# Mutating a minibinder against the endoribonuclease YbeY

The starting design is a helical minibinder of 69 residues, and its target is the endoribonuclease YbeY from an Alphaproteobacteria bacterium.

Target sequence: MHIDITIEEGAWHAELPDIESLTQKILEKARQHPDISANLNGHANSEVSITLSGDEFVRNLNREYRGKNKPTNVLSFPLTEDGDFSTDIGLLSLGDIIMAYETVKQESQEQKKNFRDHYAHLLIHGFLHLLHYDHEENDEAENMERLEAEILGTLKISNPYEKTDETEAIM

Starting design: GMSAAEKLEFLAEMLRAGLIMDEDFAEIQELIETYERRGDLSEAQERALRRLTRRGRIILMAKRSKAYR

The two are predicted to dock like this:
């Protein structure tokens, strides 16, 4: 899988000097999950675009172009329609994930989470949205949370949805 | 990927469509003018062009599709 990373906010690199290699590792682990691999129908030539930005750009996207006046940690914009992964042997562009440093940092502090672990969770969450996983219904949410926890487990990160770890960011 | 000329043509189209953030407008215009005059961009200008092209694609997708969080 080809992963294209743009860092617009230098605080990302200052916080995580290895963020490029970390991002590649996280998404390769996610790609290797049996459900994800099956969803992509073994499509070897996929691409994901990651933009590591700040609150200003993400809030502007939400307000100006999405009609949503809410702070947000991550936005995902799929380029594919659900079920479109089976017919293309060329490069499959899955879409864009945009992350806001200040919101992600604040959330990790408020929830008493390691910043690196919180980043990994949100990146996986955004990636699952590019594959048309969603959480609008309870059973969808449970399935998406299960996948997130399983992938995070391969990275030795504890399940963020455990009831004893109380505060979770809204996603 | 896209060449510098292709990126600048994309950004020029986004400018004409009014799909550029106000904060990016002057920088995009300066890059277009520099390339038209010189046929080349500095290393710093190439980095700015990649960044601005990415932002333009995100804005286009935000306008066209459902975002997820």
């Amino acid at each position: 899988m080809h992963i294209d990373i743009t860092i617009e906010e230098g605080a990302w690199h200052a916080e995580l000097p290895d963020i490029e290699s970390l991002t590649q590792k996280i998404l390769e682990k996610a790609r290797q999950h049996p459900d994800i691999s099956a969803n992509l129908n073994g499509h070897a030539n996929s691409e994901v675009s990651i933009t590591l930005s700040g609150d200003e750009f993400v809030r502007n996207l939400n307000r100006e172009y999405r009609g949503k006046n809410k702070p947000t940690n991550v936005l995902s914009f799929p380029l594919t329609e659900d079920g479109d992964f089976s017919t293309d042997i060329g490069l499959l562009s899955l879409g864009d994930i945009i992350m806001a440093y200040e919101t992600v940092k604040q959330e990790s502090q408020e929830q008493k989470k390691n910043f690196r672990d919180h980043y990994a969770h949100l990146l996986i969450h955004g990636f699952l949205h590019l594959l048309h996983y969603d959480h609008e219904e309870n059973d969808e949410a449970e399935n998406m949370e299960r996948l997130e926890a399983e992938i995070l487990g391969t990275l030795k990160i504890s399940n963020p949805y455990e009831k004893t770890d109380e505060t979770e960011a809204i996603m | 990927g896209m060449s510098a000329a292709e990126k600048l043509e994309f950004l020029a189209e986004m400018l004409r469509a009014g799909l550029i953030m106000d904060e990016d407008f002057a920088e995009i215009q300066e890059l277009i003018e520099t390339y038209e005059r010189r046929g080349d961009l500095s290393e710093a200008q190439e980095r700015a062009l990649r960044r601005l092209t990415r932002r333009g694609r995100i804005i286009l997708m935000a306008k066209r599709s459902k975002a997820y969080r």

The binder's third helix lies along the target. Its Arg54 and Arg55 form salt bridges with target Asp4 and Glu8, respectively, while its Ile58 rests on a patch that includes target Phe57, Leu61 and Ile98. Binder Met21 reaches the edge of that patch from a loop, and the C-terminal tail extends to target His125, His129 and His135.

All structures and binding effects described here are computed, not measured in a laboratory. Each mutant is made from the best design so far, the incumbent, and compared with it.

## 1. Glu30Arg

Binder Glu30, in the second helix, has no lasting contact with the target. Under Glu30Arg, the interface is predicted to become neither stronger nor weaker, so the starting design remains the incumbent. The arginine finds no steady partner either, which probably explains why reversing the charge matters so little.

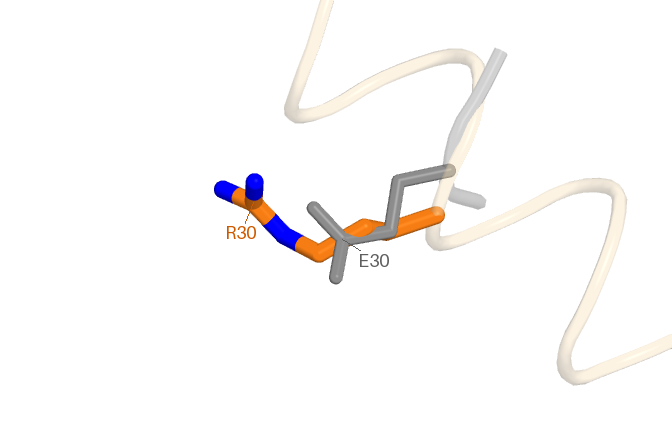
Glu30Arg, with the old side chain in gray and the new in orange; target residues, blue in close-ups, are too distant to be drawn here. The close-ups each come from a single predicted structure, whose polar contacts are dashed; only those that persist from model to model count as bonds in the text.

## 2. Arg54Lys

Binder Arg54, in the third helix, pairs with target Asp4 and hydrogen-bonds to target Thr6. The Arg54Lys variant is expected to bind more strongly than the incumbent, and it takes over. Lysine keeps both interactions, packs against target Thr6, and adds hydrogen bonds to target Ser49, Thr51 and the Ile50 backbone. Its compact ammonium group probably fits among these polar strand residues better than the broad guanidinium does.

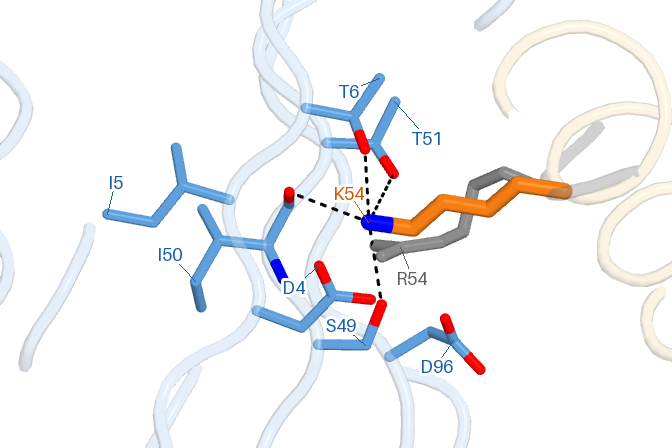
Arg54Lys with target Asp4, Thr6, Ser49, Ile50 and Thr51.

## 3. Arg55His

Next along the helix, binder Arg55 forms a salt bridge with target Glu8 and lies against target Phe57. With Arg55His, the modelled association seems to deteriorate, and the mutation is dropped. Histidine still touches both residues, but a hydrogen bond replaces the salt bridge. A shorter, mostly neutral side chain is likely a poorer partner for the carboxylate.

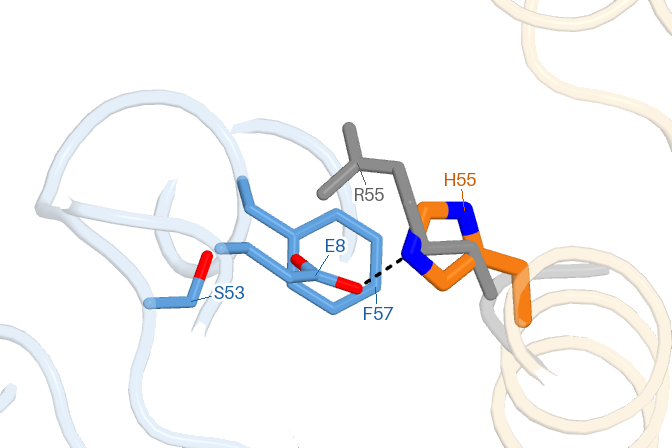
Arg55His with target Glu8, Ser53 and Phe57.

## 4. Tyr68Phe

In the binder's tail, Tyr68 shares a backbone hydrogen bond with target Ser76 and rests against target Pro78, His129 and Asp134. Under Tyr68Phe, the computed interface is about as strong as before, and the incumbent stays. Phenylalanine gives up the Asp134 contact but retains the rest, suggesting that the hydroxyl contributes little.

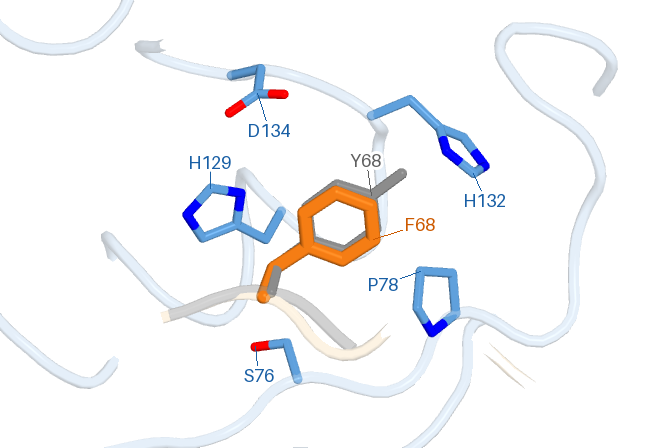
Tyr68Phe with target Ser76, Pro78, His129 and Asp134.

## 5. Arg69Lys

The binder's last residue, Arg69, hydrogen-bonds to target Thr72 and lies against the like-charged target Arg66, while its backbone bonds to target His125, His129 and His135. The Arg69Lys variant is predicted to bind on par with the incumbent and is not kept. Lysine loses the Thr72 hydrogen bond and the Arg66 contact. The backbone bonds survive, and they may be what counts here.

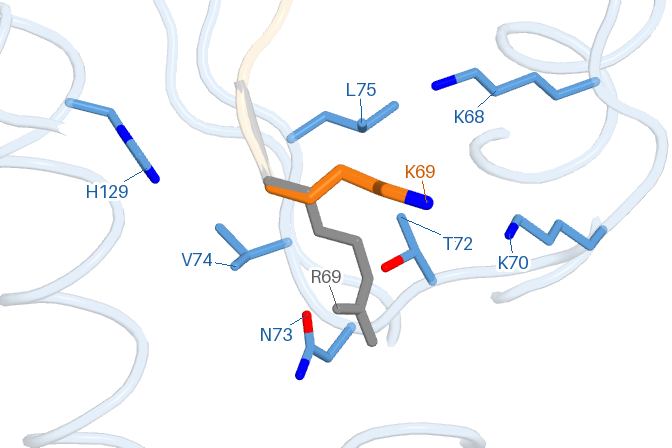
Arg69Lys with target Thr72, Asn73 and His129.

## 6. Ala62Val

Binder Ala62, late in the third helix, sits against target Leu61 and Phe77. With Ala62Val, the predicted association weakens, so alanine stays. Valine touches target Tyr65 and Phe77 but not Leu61, and binder Ile59 loses contact with target Phe57. The bulkier, branched side chain may nudge the helix out of place.

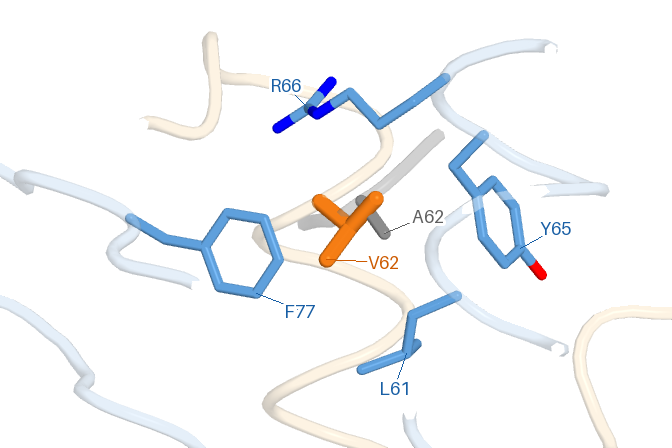
Ala62Val with target Leu61, Tyr65 and Phe77.

## 7. Arg69His

This mutation replaces the binder's terminal arginine, whose side chain meets target Arg66 and Thr72. Under Arg69His, the interface is expected to keep roughly the same strength, leaving the incumbent in place. Histidine hydrogen-bonds to target Thr72 and Asn73, and its backbone still holds the target histidines. As with lysine, the main chain appears to matter more than the side chain.

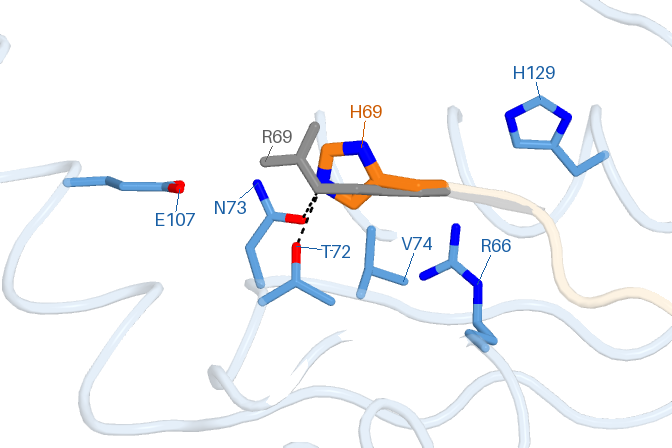
Arg69His with target Arg66, Thr72, Asn73 and His129.

## 8. Arg55Tyr

Tyrosine replaces binder Arg55, the partner of target Glu8 and Phe57. The Arg55Tyr variant is predicted to bind far more weakly than the incumbent and is discarded. It cannot be placed reliably on the target, so its contacts are unknown. Loss of the positive charge would fit both this result and the histidine one, with the large ring perhaps adding a steric cost.

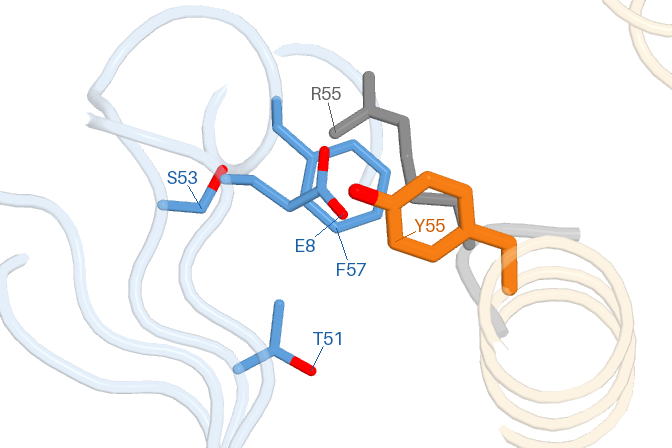
Arg55Tyr with target Glu8, Thr51, Ser53 and Phe57.

## 9. Ser65Arg

Binder Ser65, just beyond the third helix, hydrogen-bonds through its backbone to target Tyr65. With Ser65Arg, the modelled association seems to hold, and the incumbent is unchanged. Arginine trades that bond for one to the backbone of target Pro78 and a salt bridge with target Glu81. The cost of ordering a long, flexible side chain may cancel the gain.

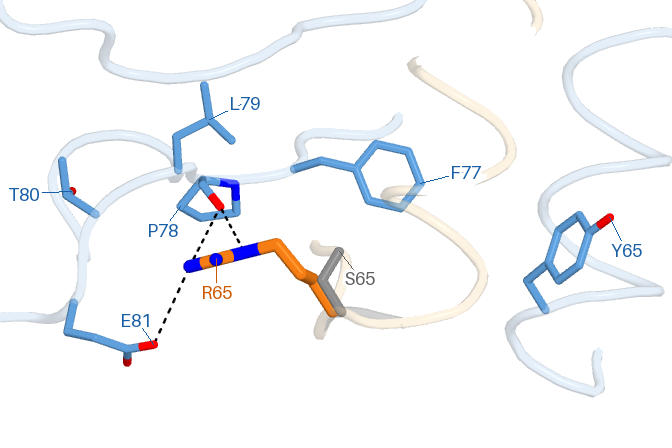
Ser65Arg with target Tyr65, Pro78 and Glu81.

## 10. Ala62Arg

A long, charged side chain replaces the methyl of binder Ala62, which touches target Leu61 and Phe77. Under Ala62Arg, the interface is predicted to weaken, and the mutation is set aside. Arginine lies along target Glu64, Tyr65 and Phe77 without forming a salt bridge. Like valine, it loses target Leu61, which suggests that room is limited here.

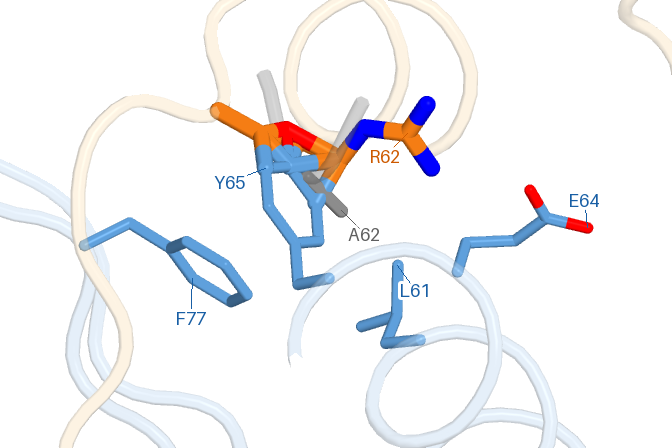
Ala62Arg with target Leu61, Glu64, Tyr65 and Phe77.

## 11. Met21His

In the incumbent, the loop residue Met21 leans on target Phe57 and Asn60. The Met21His variant is expected to bind about as well as the incumbent and is not carried forward. Histidine keeps those contacts, reaches target Leu61 and hydrogen-bonds to target Glu64. The penalty for partly burying a polar ring may offset these additions.

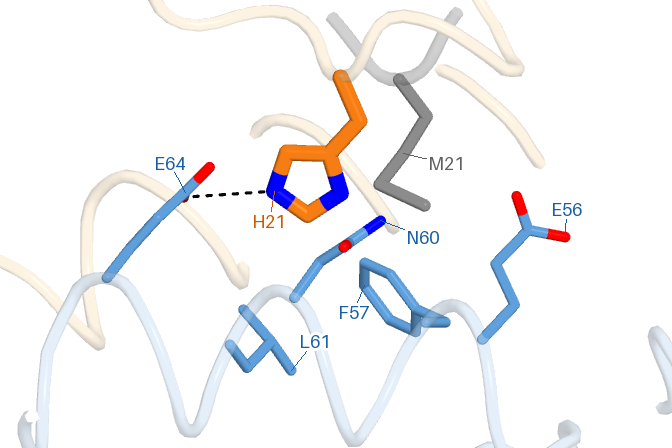
Met21His with target Phe57, Asn60, Leu61 and Glu64.

## 12. Ile58Arg

Binder Ile58, in the third helix, nestles against target Phe57, Leu61, Asp96 and Ile98. With Ile58Arg, the computed association deteriorates sharply, so isoleucine stays. No trustworthy arrangement of the complex emerges. This largely hydrophobic patch presumably cannot accommodate a long, charged side chain, even with an aspartate nearby.

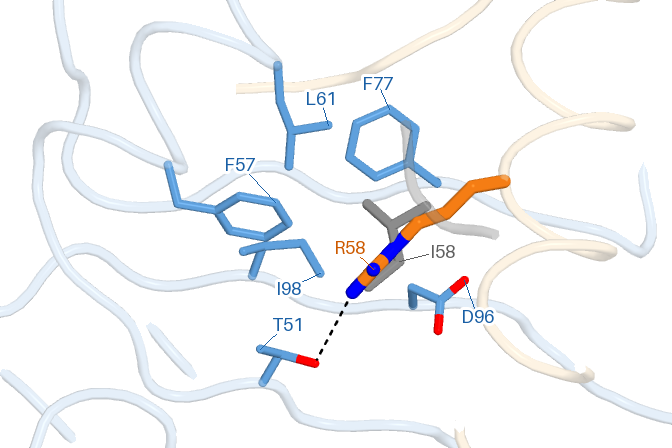
Ile58Arg with target Phe57, Leu61, Asp96 and Ile98.

## 13. Ala62Asn

Here a polar amide replaces binder Ala62 beside target Leu61 and Phe77. Under Ala62Asn, the modelled interface becomes weaker, and the incumbent stands. Asparagine keeps Phe77 and hydrogen-bonds to target Asp96, but it loses Leu61, and binder Met61 comes away from target Phe77. Since valine, arginine and asparagine differ so much in chemistry, size is the likely common problem.

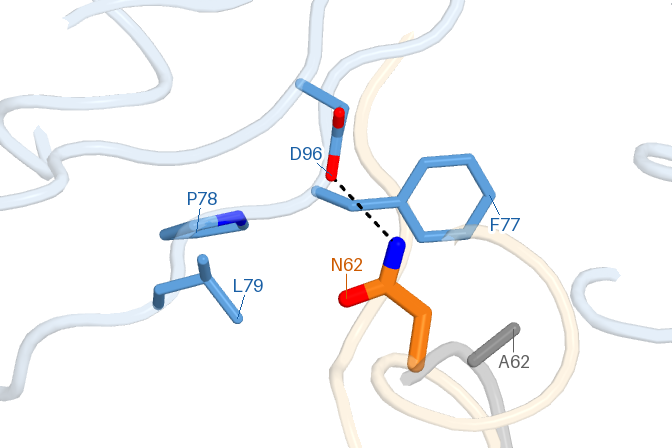
Ala62Asn, with the old binder laid onto the new pose, beside target Phe77, Pro78, Leu79 and Asp96.

## 14. Met21Phe

Phenylalanine replaces binder Met21, the loop residue touching target Phe57 and Asn60. The Met21Phe variant is predicted to bind far more strongly and becomes the incumbent, with Arg54Lys retained. The ring covers target Phe57, Asn60 and Leu61, and binder Glu23 gains a hydrogen bond to target Asn60. Histidine reaches the same residues without benefit, so the advantage probably comes from a larger, nonpolar ring on this target helix.

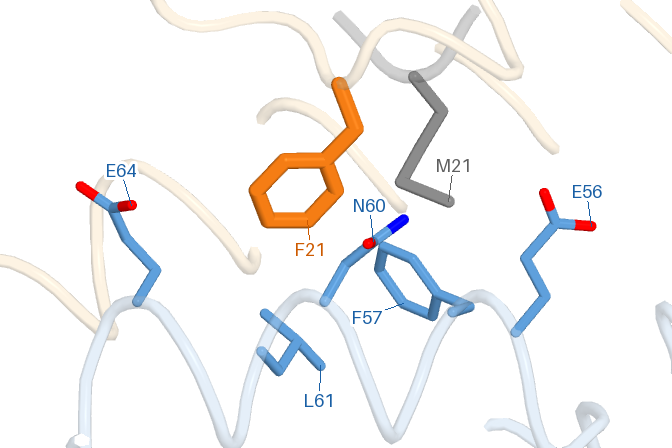
Met21Phe with target Glu56, Phe57, Asn60 and Leu61.

## 15. Tyr68Phe

In the new incumbent, Tyr68 still meets target Ser76, Pro78, His129 and Asp134, and it also hydrogen-bonds to target His132. With Tyr68Phe, the predicted association seems to hold, and tyrosine stays. The His132 and Asp134 contacts disappear while the others persist, so the hydroxyl looks dispensable in this background too.

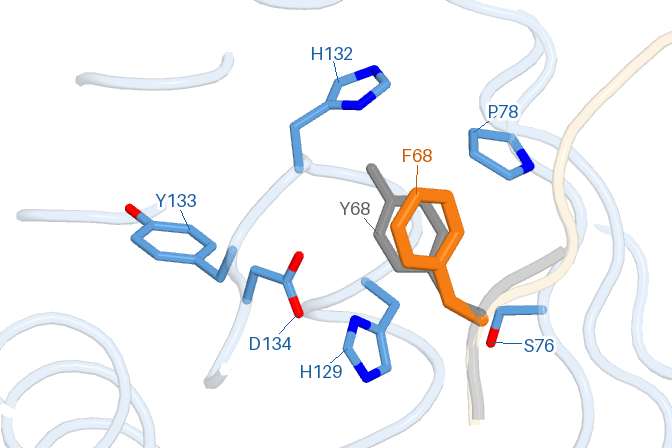
Tyr68Phe with target Ser76, Pro78, His129, His132 and Asp134.

## 16. Arg51Tyr

Binder Arg51, in the third helix, rests against target Glu8. Under Arg51Tyr, the interface is predicted to become much weaker, and the mutation is rejected. The mutant's position on the target is too uncertain to interpret. Positive charge near target Glu8 may matter, but the arginine's modest contact does not explain so large a loss.

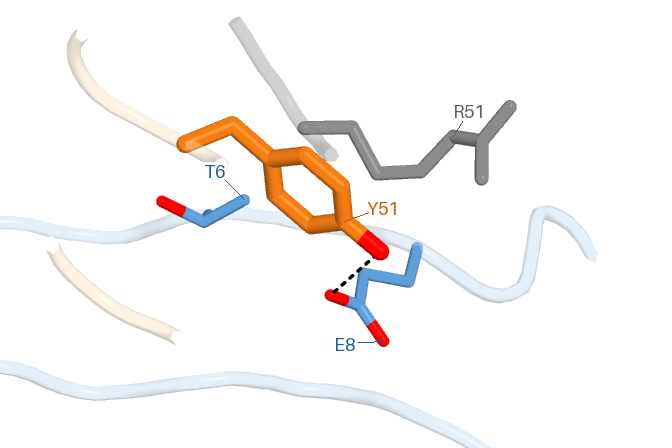
Arg51Tyr with target Thr6 and Glu8.

## 17. Met61Arg

Binder Met61, in the third helix, touches target Leu79, Gly95 and Asp96. The Met61Arg variant is expected to bind more strongly than the incumbent and replaces it. Arginine keeps the Leu79 contact and forms a salt bridge with target Asp96. Its aliphatic stem probably stands in for methionine while its charged tip complements the acid.

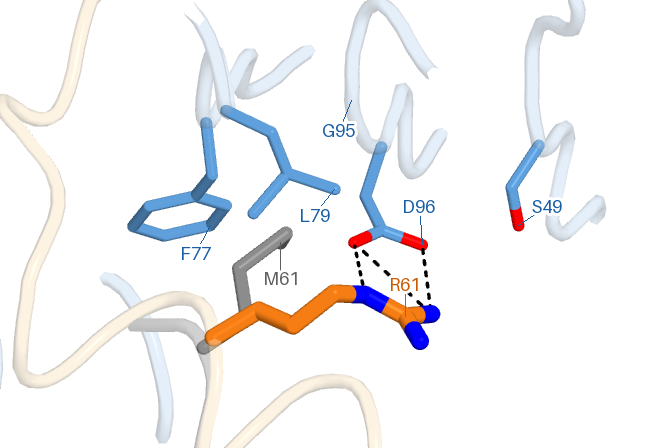
Met61Arg with target Phe77, Leu79, Gly95 and Asp96.

## The final design and what YbeY wants

The best design overall carries Met21Phe, Arg54Lys and Met61Arg. It is predicted to bind far better than the starting design, and its interface is modelled with confidence.

Final design: GMSAAEKLEFLAEMLRAGLIFDEDFAEIQELIETYERRGDLSEAQERALRRLTKRGRIILRAKRSKAYR

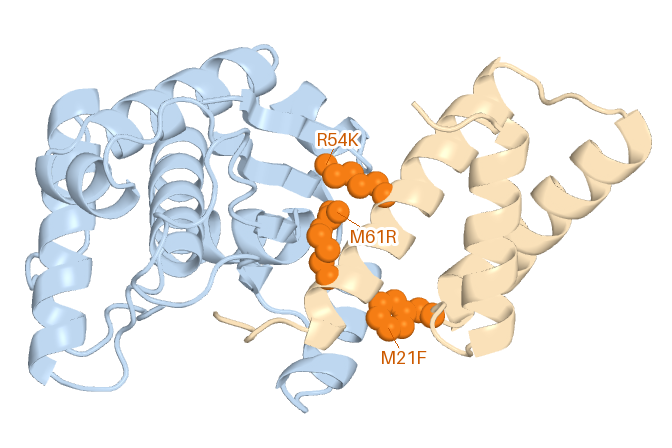
The whole final complex, with the target in pale blue, the binder in pale orange and the side chains that differ from the start as orange spheres.

The predictions favor a binder whose third helix sets a hydrophobic centre between positive charges. Binder Ile58 supplies that centre against target Phe57, Leu61 and Ile98, and a nonpolar aromatic ring at binder position 21 extends the packing. Around it, they favor binder Lys54 for target Asp4 and the neighbouring hydroxyls, binder Arg51 and Arg55 beside target Glu8, and binder Arg61 for target Asp96. Binder position 62 does best as a small alanine.

The binder's tail is more permissive, apparently relying on backbone hydrogen bonds and ring packing at position 68, and none of the changes tried there shifts predicted binding appreciably. The predictions argue against enlarging binder Ala62, putting arginine at position 58, or exchanging the arginines at 51 and 55 for aromatic rings. They also caution that a new hydrogen bond or salt bridge is no guarantee of a gain, as histidine at 21, asparagine at 62 and arginine at 65 show.